Researcher: The target is a YdcF family protein from an Alphaproteobacteria bacterium, possibly a single domain of it. The site is a helical surface of hydrophobic side chains with several arginines.

Target sequence: MAGRCSKADAIVVLGCRGLAALRRLEIGIRLFERGAAPLLVLSGGGNGPVPEAELMRRAAIAHGVPRTALLTEILSRDTFENARETARLLSARGLRSVVLVSDRVHLPRAALLFRLAGLQVAGRAAVPASSLRRAAVASLREVAGLPRSLLRAASRRLNHGEPKLHPPATRPRGERHAYNQTRDSCRAMPCGNHHAGDRAEED

Starting minibinder, 82 residues: MGFLKEFKAAIDIFKGLAKLAGLLSPEVFEDLLEMMKFPFTNLFEFMKEAGYSEEDYNKMKSEYEELLKDYNKKEEYKKKKQ

Folding the sequences together gives this model.
């Protein structure tokens, strides 16, 4: 893509196991350095002793990304939760548009879930699969995970009686409530469970 | 579980999801249609490179084309209702 994209509110890097997270992060950092968005959101709890998002945060800081540009989300255990928690963080700041960074095979399902969470997916950047076999295996896993993702979205609406996690448009519109300016804390959230079944995390 | 069985299971999953078309907004249904195309493209490319028989390939392709036809028909119906 020869880059005449509108600026988004945030670049969101979806975490995964192992070194593949660093490849996603590298793409996210390059987008940040090119000015695609003023915030880099690192999302993922994982099952390891340190959340995936925290590992990415440490690497981003080591690369020279300013701490003020980084947000981390460590509660999510699957892509539905990645979308929900990212939407919470951005809504608190009056923001809604994102560029998603993940594996190429995963981006369609991730983008769907982010839109269902009320975010605007303004762009996508991908790490391609390393082989046709890995792409095929990842594709089967993505299809297998789709019914659960949809059931979780539907179940949340039924259980809470609310159609969405939060409003899709939270940008200032003249008089705004005070939360737009006072919700800048990026504190670490409690470590979450893994979500290995929802994403292709080879490599 | 063999690859062809998993391929068939993937087709069956989307057949089941097509039954939910009436419950989904046109935007979400369009997303499902696009999500279907990309994984199956990867699966067919793999079948070619892995040397599956033309018979196996054509069987899966026929089933996929029937599925795609059903999704396209449902998408057109939803656009007419707008």
């Amino acid at each position: 893509m020869a880059g005449r994209c509108s600026k988004a509110d945030a670049i969101v890097v979806l975490g995964c196991r192992g070194l593949a997270a660093l490849r996603r992060l590298e793409i996210g950092i390059r987008l940040f350095e090119r000015g695609a968005a003023p915030l880099l959101v690192l999302s993922g709890g994982g099952n390891g002793p340190v959340p995936e998002a925290e590992l990415m945060r440490r690497a981003a800081i080591a690369h020279g990304v300013p701490r003020t540009a980084l947000l981390t989300e460590i509660l999510s255990r699957d892509t539905f939760e990645n979308a929900r928690e990212t939407a919470r963080l951005l809504s608190a700041r009056g923001l809604r548009s994102v560029v998603l960074v993940s594996d190429r095979v995963h981006l369609p399902r991730a983008a769907l879930l982010f839109r269902l969470a009320g975010l605007q997916v303004a762009g996508r950047a991908a790490v391609p699969a390393s082989s046709l076999r890995r792409a095929a295996v990842a594709s089967l896993r993505e299809v297998a995970g789709l019914p659960r993702s949809l059931l979780r979205a539907a179940s949340r609406r039924l259980n809470h009686g609310e159609p969405k996690l939060h409003p899709p448009a939270t940008r200032p519109r003249g008089e705004r409530h005070a939360y737009n300016q006072t919700r800048d804390s990026c504190r670490a959230m409690p470590c979450g469970n893994h979500h290995a079944g929802d994403r292709a995390e080879e490599d | 579980m063999g690859f062809l069985k998993e391929f068939k299971a993937a087709i069956d999953i989307f057949k089941g999801l097509a039954k939910l078309a009436g419950l989904l907004s046109p935007e979400v249904f369009e997303d499902l249609l696009e999500m279907m195309k990309f994984p199956f493209t990867n699966l067919f490319e793999f079948m070619k490179e892995a040397g599956y028989s033309e018979e196996d390939y054509n069987k899966m392709k026929s089933e996929y084309e029937e599925l795609l036809k059903d999704y396209n028909k449902k998408e057109e119906y939803k656009k007419k209702k707008q």

How do the two meet?

Modeller: All the structures and changes in binding here are predictions, not measurements. Binder helix 1 lies along target L140, V143, L146, P147 and L150. Helix 2 shares part of that strip, reaches target L132 to S139, and also covers a patch from R104 to R115.

Researcher: With the starting design as the reference, what does E6G in helix 1 do?

Modeller: Computed binding is about the same, so the reference stays. Binder E6 rests against target L140, which glycine only grazes, while binder V28 gains contact with target L112 and L116. The glutamate side chain seems dispensable, or its loss is offset.

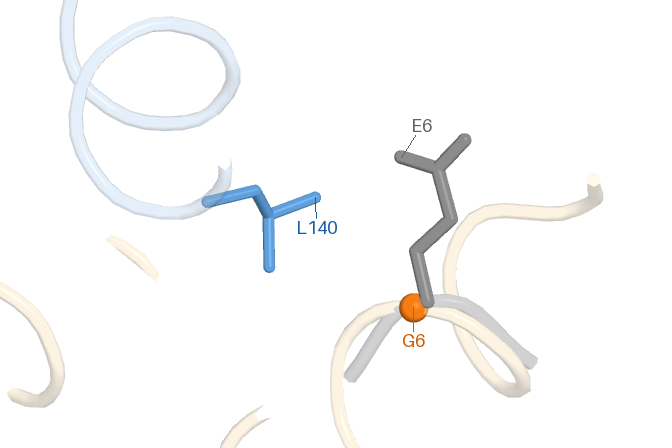
E6G beside target L140, with the old side chain in gray, the new residue in orange and the target in blue. These views use one predicted model apiece and draw its polar contacts as dashes; the text follows the consensus of the predictions, so the two can differ.

Researcher: What about F7V and I11L in helix 1, with T41K in helix 2?

Modeller: Computed binding goes up, and this variant becomes the reference, carrying all three mutations forward. Binder residue 7 only brushes target L140 before and after, and residues 11 and 41 have no stable target contact in either form. Binder E45 now meets target L132, but the contacts offer little explanation, and no single mutation can take the credit.

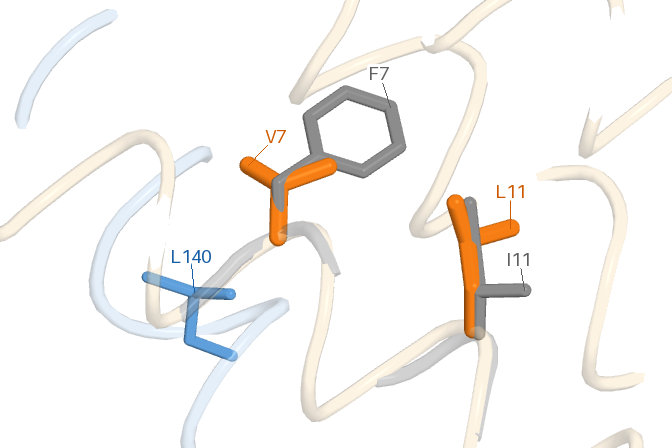
F7V and I11L, shown with target L140.

Researcher: How do V28G, F38H and L43V fare together in helix 2?

Modeller: That variant is far less likely to bind, by the model, and has no reliable placement. In the reference, binder V28 touches target L112, F38 lies against target R104 and V105, and L43 meets target A136, S139 and L140. Each mutation removes hydrophobic surface, a plausible cause, though their effects cannot be separated.

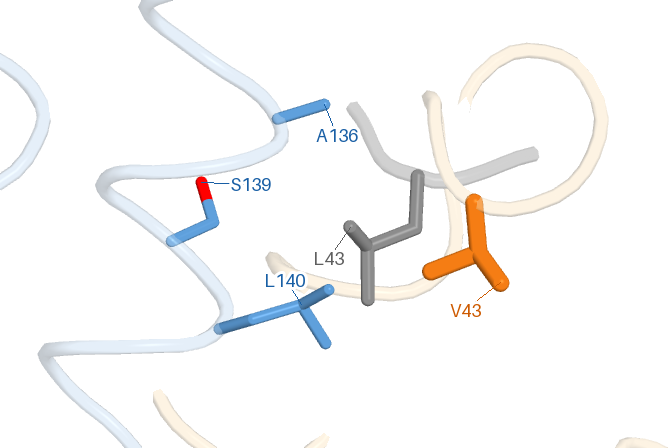
L43V with target A136, S139 and L140.

Researcher: And D31E, F46I and E49Q, on the same helix?

Modeller: They are expected to reduce affinity greatly, and the binding geometry becomes uncertain. Binder D31 forms a salt bridge with target R115 in the reference, F46 covers target L132, R133 and A136, and E49 touches L132. Glutamate keeps the charge but lengthens its reach, isoleucine replaces a flat ring with a branched chain, and glutamine removes a charge. The individual costs are unclear.

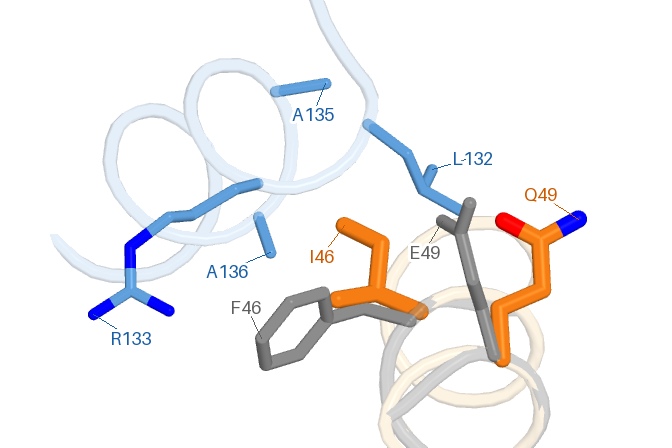
F46I and E49Q laid onto the reference pose, with target L132, R133, A135 and A136.

Researcher: What happens with E49K alone?

Modeller: Computed binding is essentially unchanged, and the reference keeps E49. Lysine leans on target L132 as glutamate does. Since either charge serves, that contact probably uses the hydrocarbon stem they share.

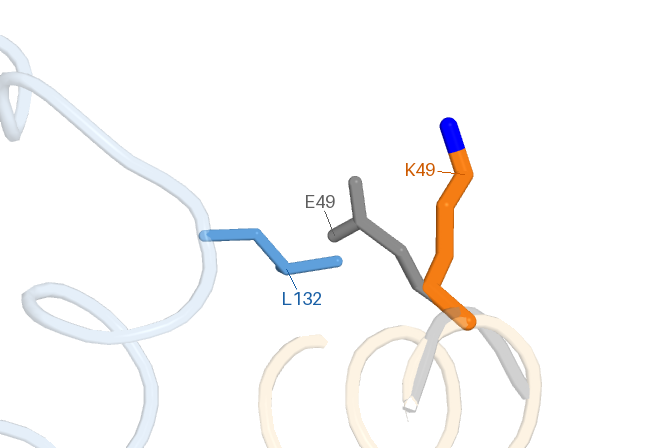
E49K next to target L132.

Researcher: Suppose L17R in helix 1 comes with L43F and F46L in helix 2.

Modeller: The variant is far inferior by the score, with no trustworthy bound arrangement. Binder L17 normally sits against target L146 and L150, so arginine would bring a charge onto a greasy patch. The other mutations add bulk near target L140 and remove a ring near L132. Any of these could contribute.

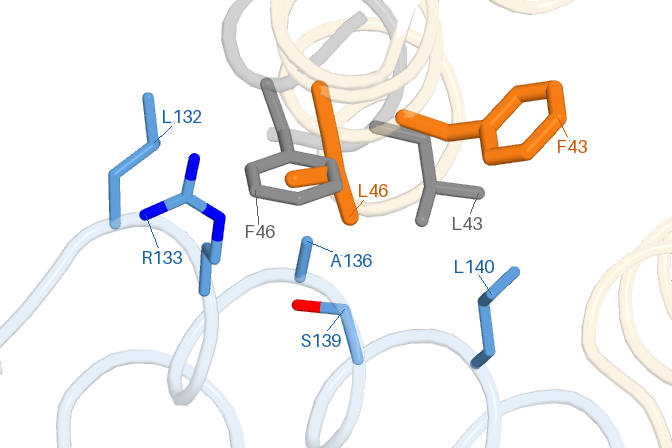
F46L and L43F with target L132, R133, A136, S139 and L140.

Researcher: What do V7Y, F38Y and E49D give?

Modeller: Computed binding goes down sharply. Binder Y7 still only skims target L140, and Y38 retains target R104 and V105, but the shorter D49 no longer holds target L132. Elsewhere, binder F46 also loses L132, and F14 loses target V143 and L146. Poorer aromatic packing on both helices may explain the drop, whichever mutations cause it.

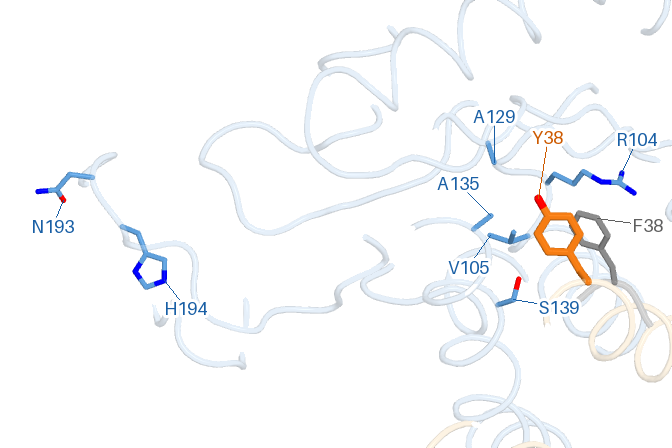
F38Y among target residues including R104, V105, A129 and A135.

Researcher: How about F3W in helix 1, plus M35L and F46P in helix 2?

Modeller: Together they are expected to hurt badly, and the binder cannot be placed with confidence. In the reference, binder F3 touches target A136 and L140, while M35 fits among target P108, R109, L112 and L146. Tryptophan needs more room, and leucine is less pliable than methionine. Proline both removes the F46 ring and tends to break helices, making it a suspect, though an unproven one.

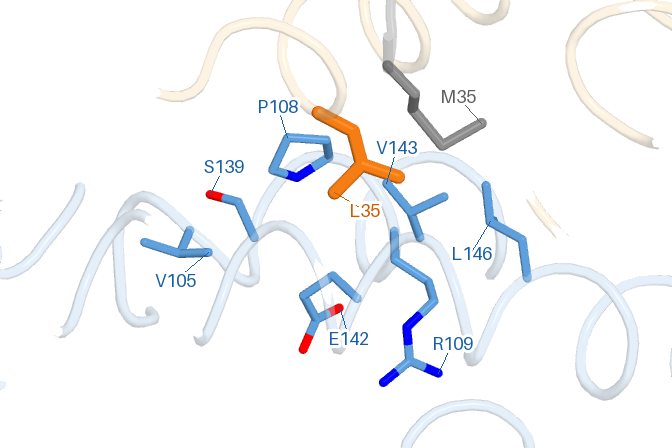
M35L with nearby target residues, including P108, R109, V143 and L146.

Researcher: What does D31K do by itself?

Modeller: By the model, binding becomes much less likely, and no dependable pose emerges. Binder D31 touches target L112 and pairs with R115. Lysine would put a positive charge beside that arginine, probably trading attraction for repulsion. Charge appears to matter much more here than at binder position 49.

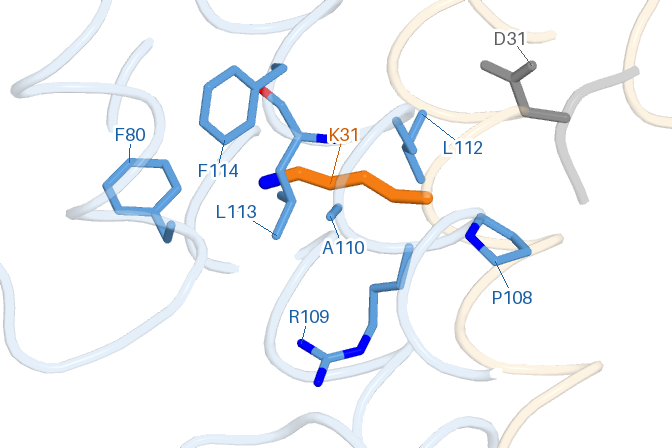
D31K laid onto the reference pose, with target residues including P108, R109, L112 and L113.

Researcher: And V7A, back in helix 1?

Modeller: It is expected to reduce affinity, so valine stays. Both side chains make only glancing contact with target L140, but with alanine, binder E6 loses L140 and binder L43 loses target S139. Valine may help indirectly, by supporting the residues that do the packing.

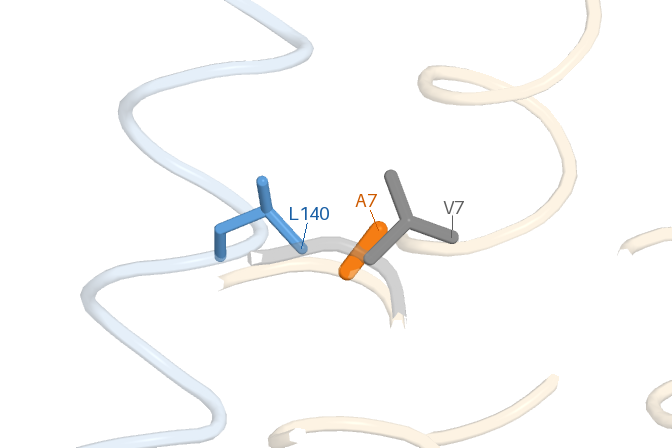
V7A near target L140.

Researcher: What comes of combining F14Y, M35W and L43Q?

Modeller: Computed binding goes down steeply, leaving the pose unresolved. Binder F14 ordinarily lies against target V143 and L146, where tyrosine would add a hydroxyl. Tryptophan may crowd the space M35 fills near target P108, and glutamine brings a polar amide toward target L140. The blame cannot be divided among them.

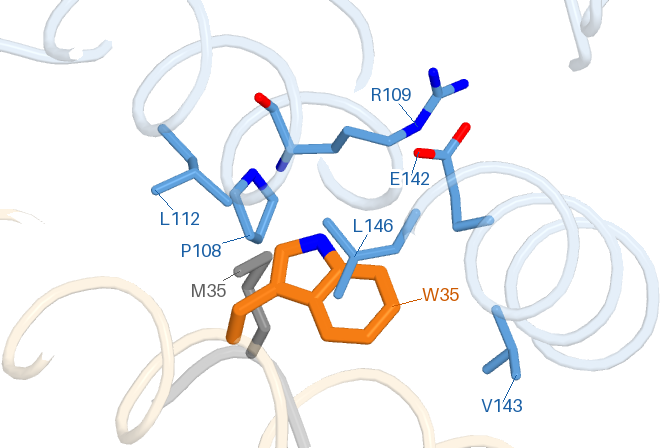
M35W with target P108, R109, L112, E142, V143 and L146.

Researcher: How does the single mutation L32H in helix 2 compare?

Modeller: By the score, it is far inferior to the reference. Binder L32 contacts target L146, whereas histidine finds no lasting partner. Binder F14 also loses target V143 and L146. New contacts, from binder L17 to target P147 and binder M36 to target L146, evidently do not compensate. A polar ring seems to unsettle this hydrophobic cluster.

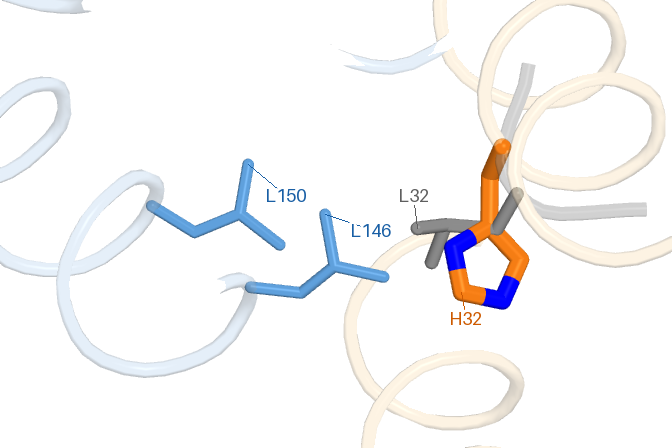
L32H beside target L146 and L150.

Researcher: What about F46V on its own?

Modeller: It is expected to hurt severely. Valine still reaches target L132 and A136 but gives up R133, and binder L43 loses target S139. Being hydrophobic is apparently not enough here, and the ring's reach probably matters. That fits the variants containing isoleucine, leucine or proline at this position, although those carry other mutations.

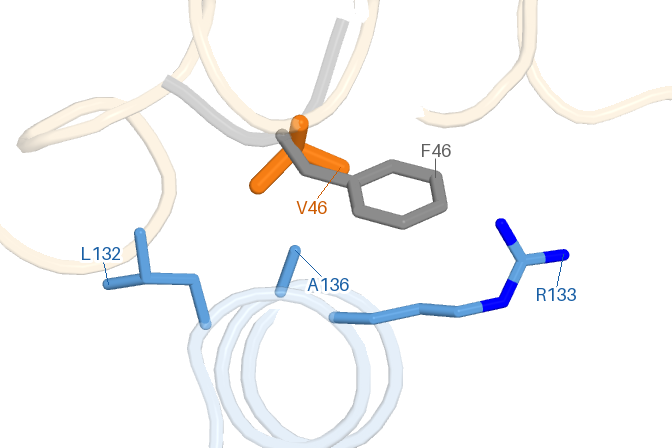
F46V with target L132, R133 and A136.

Researcher: And F14V together with F38Y and F46L?

Modeller: Computed binding goes down a long way, and the binder shifts. Its V14 keeps target V143 but loses L146, and L46 has no persistent contact. Binder Y38 adds target A129, L132, A135 and A136 to its old partners, and binder D31 gains a salt bridge to target R124. These gains may simply reflect rearrangement after two rings are removed, so new contacts need not mean better predicted binding.

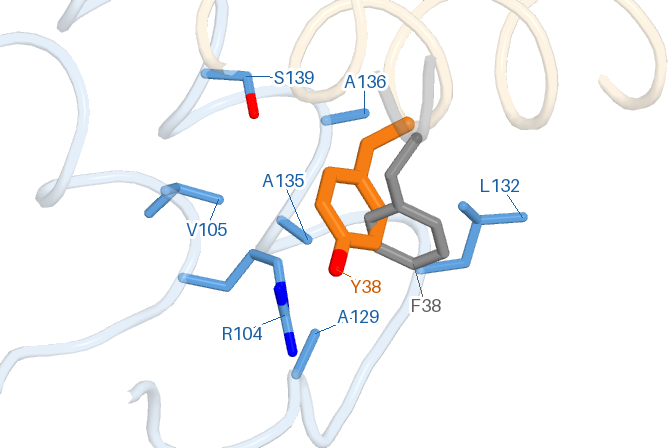
F38Y with the old binder laid onto the new pose, showing target R104, V105, A129, L132, A135, A136 and S139.

Researcher: What does P39I do in helix 2?

Modeller: It is expected to enhance affinity, and the variant becomes the reference. Isoleucine meets target S139 and V143, just as proline does. Binder F38 gains target P108, while binder L43 loses target S139 and E45 loses target L132. Isoleucine restores a backbone hydrogen-bond donor and offers more hydrophobic surface, so a more regular helix or a snugger fit may account for the gain.

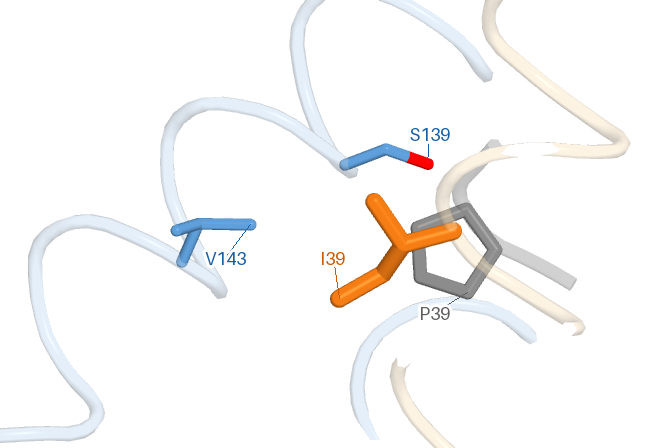
P39I with target S139 and V143, the old binder laid onto the new pose.

Researcher: Which design is best overall?

Modeller: The one carrying F7V, I11L, P39I and T41K. It is far superior to the start by the score, and its interface is predicted with confidence.

Final sequence: MGFLKEVKAALDIFKGLAKLAGLLSPEVFEDLLEMMKFIFKNLFEFMKEAGYSEEDYNKMKSEYEELLKDYNKKEEYKKKKQ

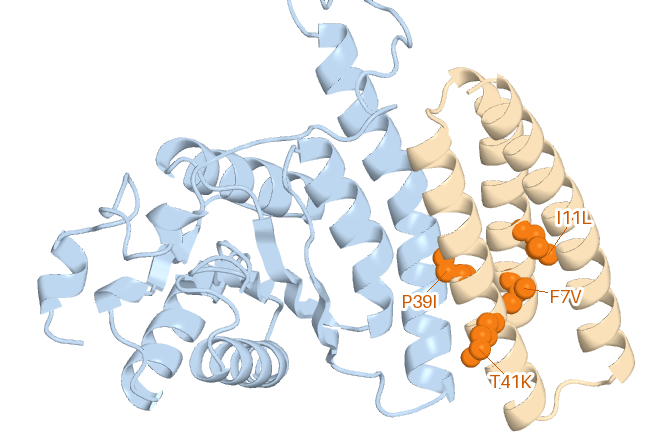
The whole final complex, with the target pale blue, the binder pale orange and the side chains that differ from the start as orange spheres.

Researcher: So what does this target want from a binder?

Modeller: The predictions favor a broad hydrophobic face with a few well-placed polar groups. Binder F3, A10, I13, F14, L17, L32, I39 and L43 follow the target strip from A136 to L150, while M35 and F38 cover the area around target P108. Binder N42 hydrogen-bonds to target S139, though no variant tests it.

Single mutations give the clearest preferences: aspartate at binder position 31 opposite target R115, leucine at 32 against target L146, phenylalanine at 46 across target L132, R133 and A136, and isoleucine over proline at 39. At the margin, valine is favored over alanine at 7, while 6 tolerates glycine and 49 tolerates lysine.

The predictions argue against a positive charge at 31, a polar ring at 32 and a small side chain at 46. Resizing or adding polarity at 14, 17, 35, 38 and 43 also looks risky, but that evidence comes only from combined mutations.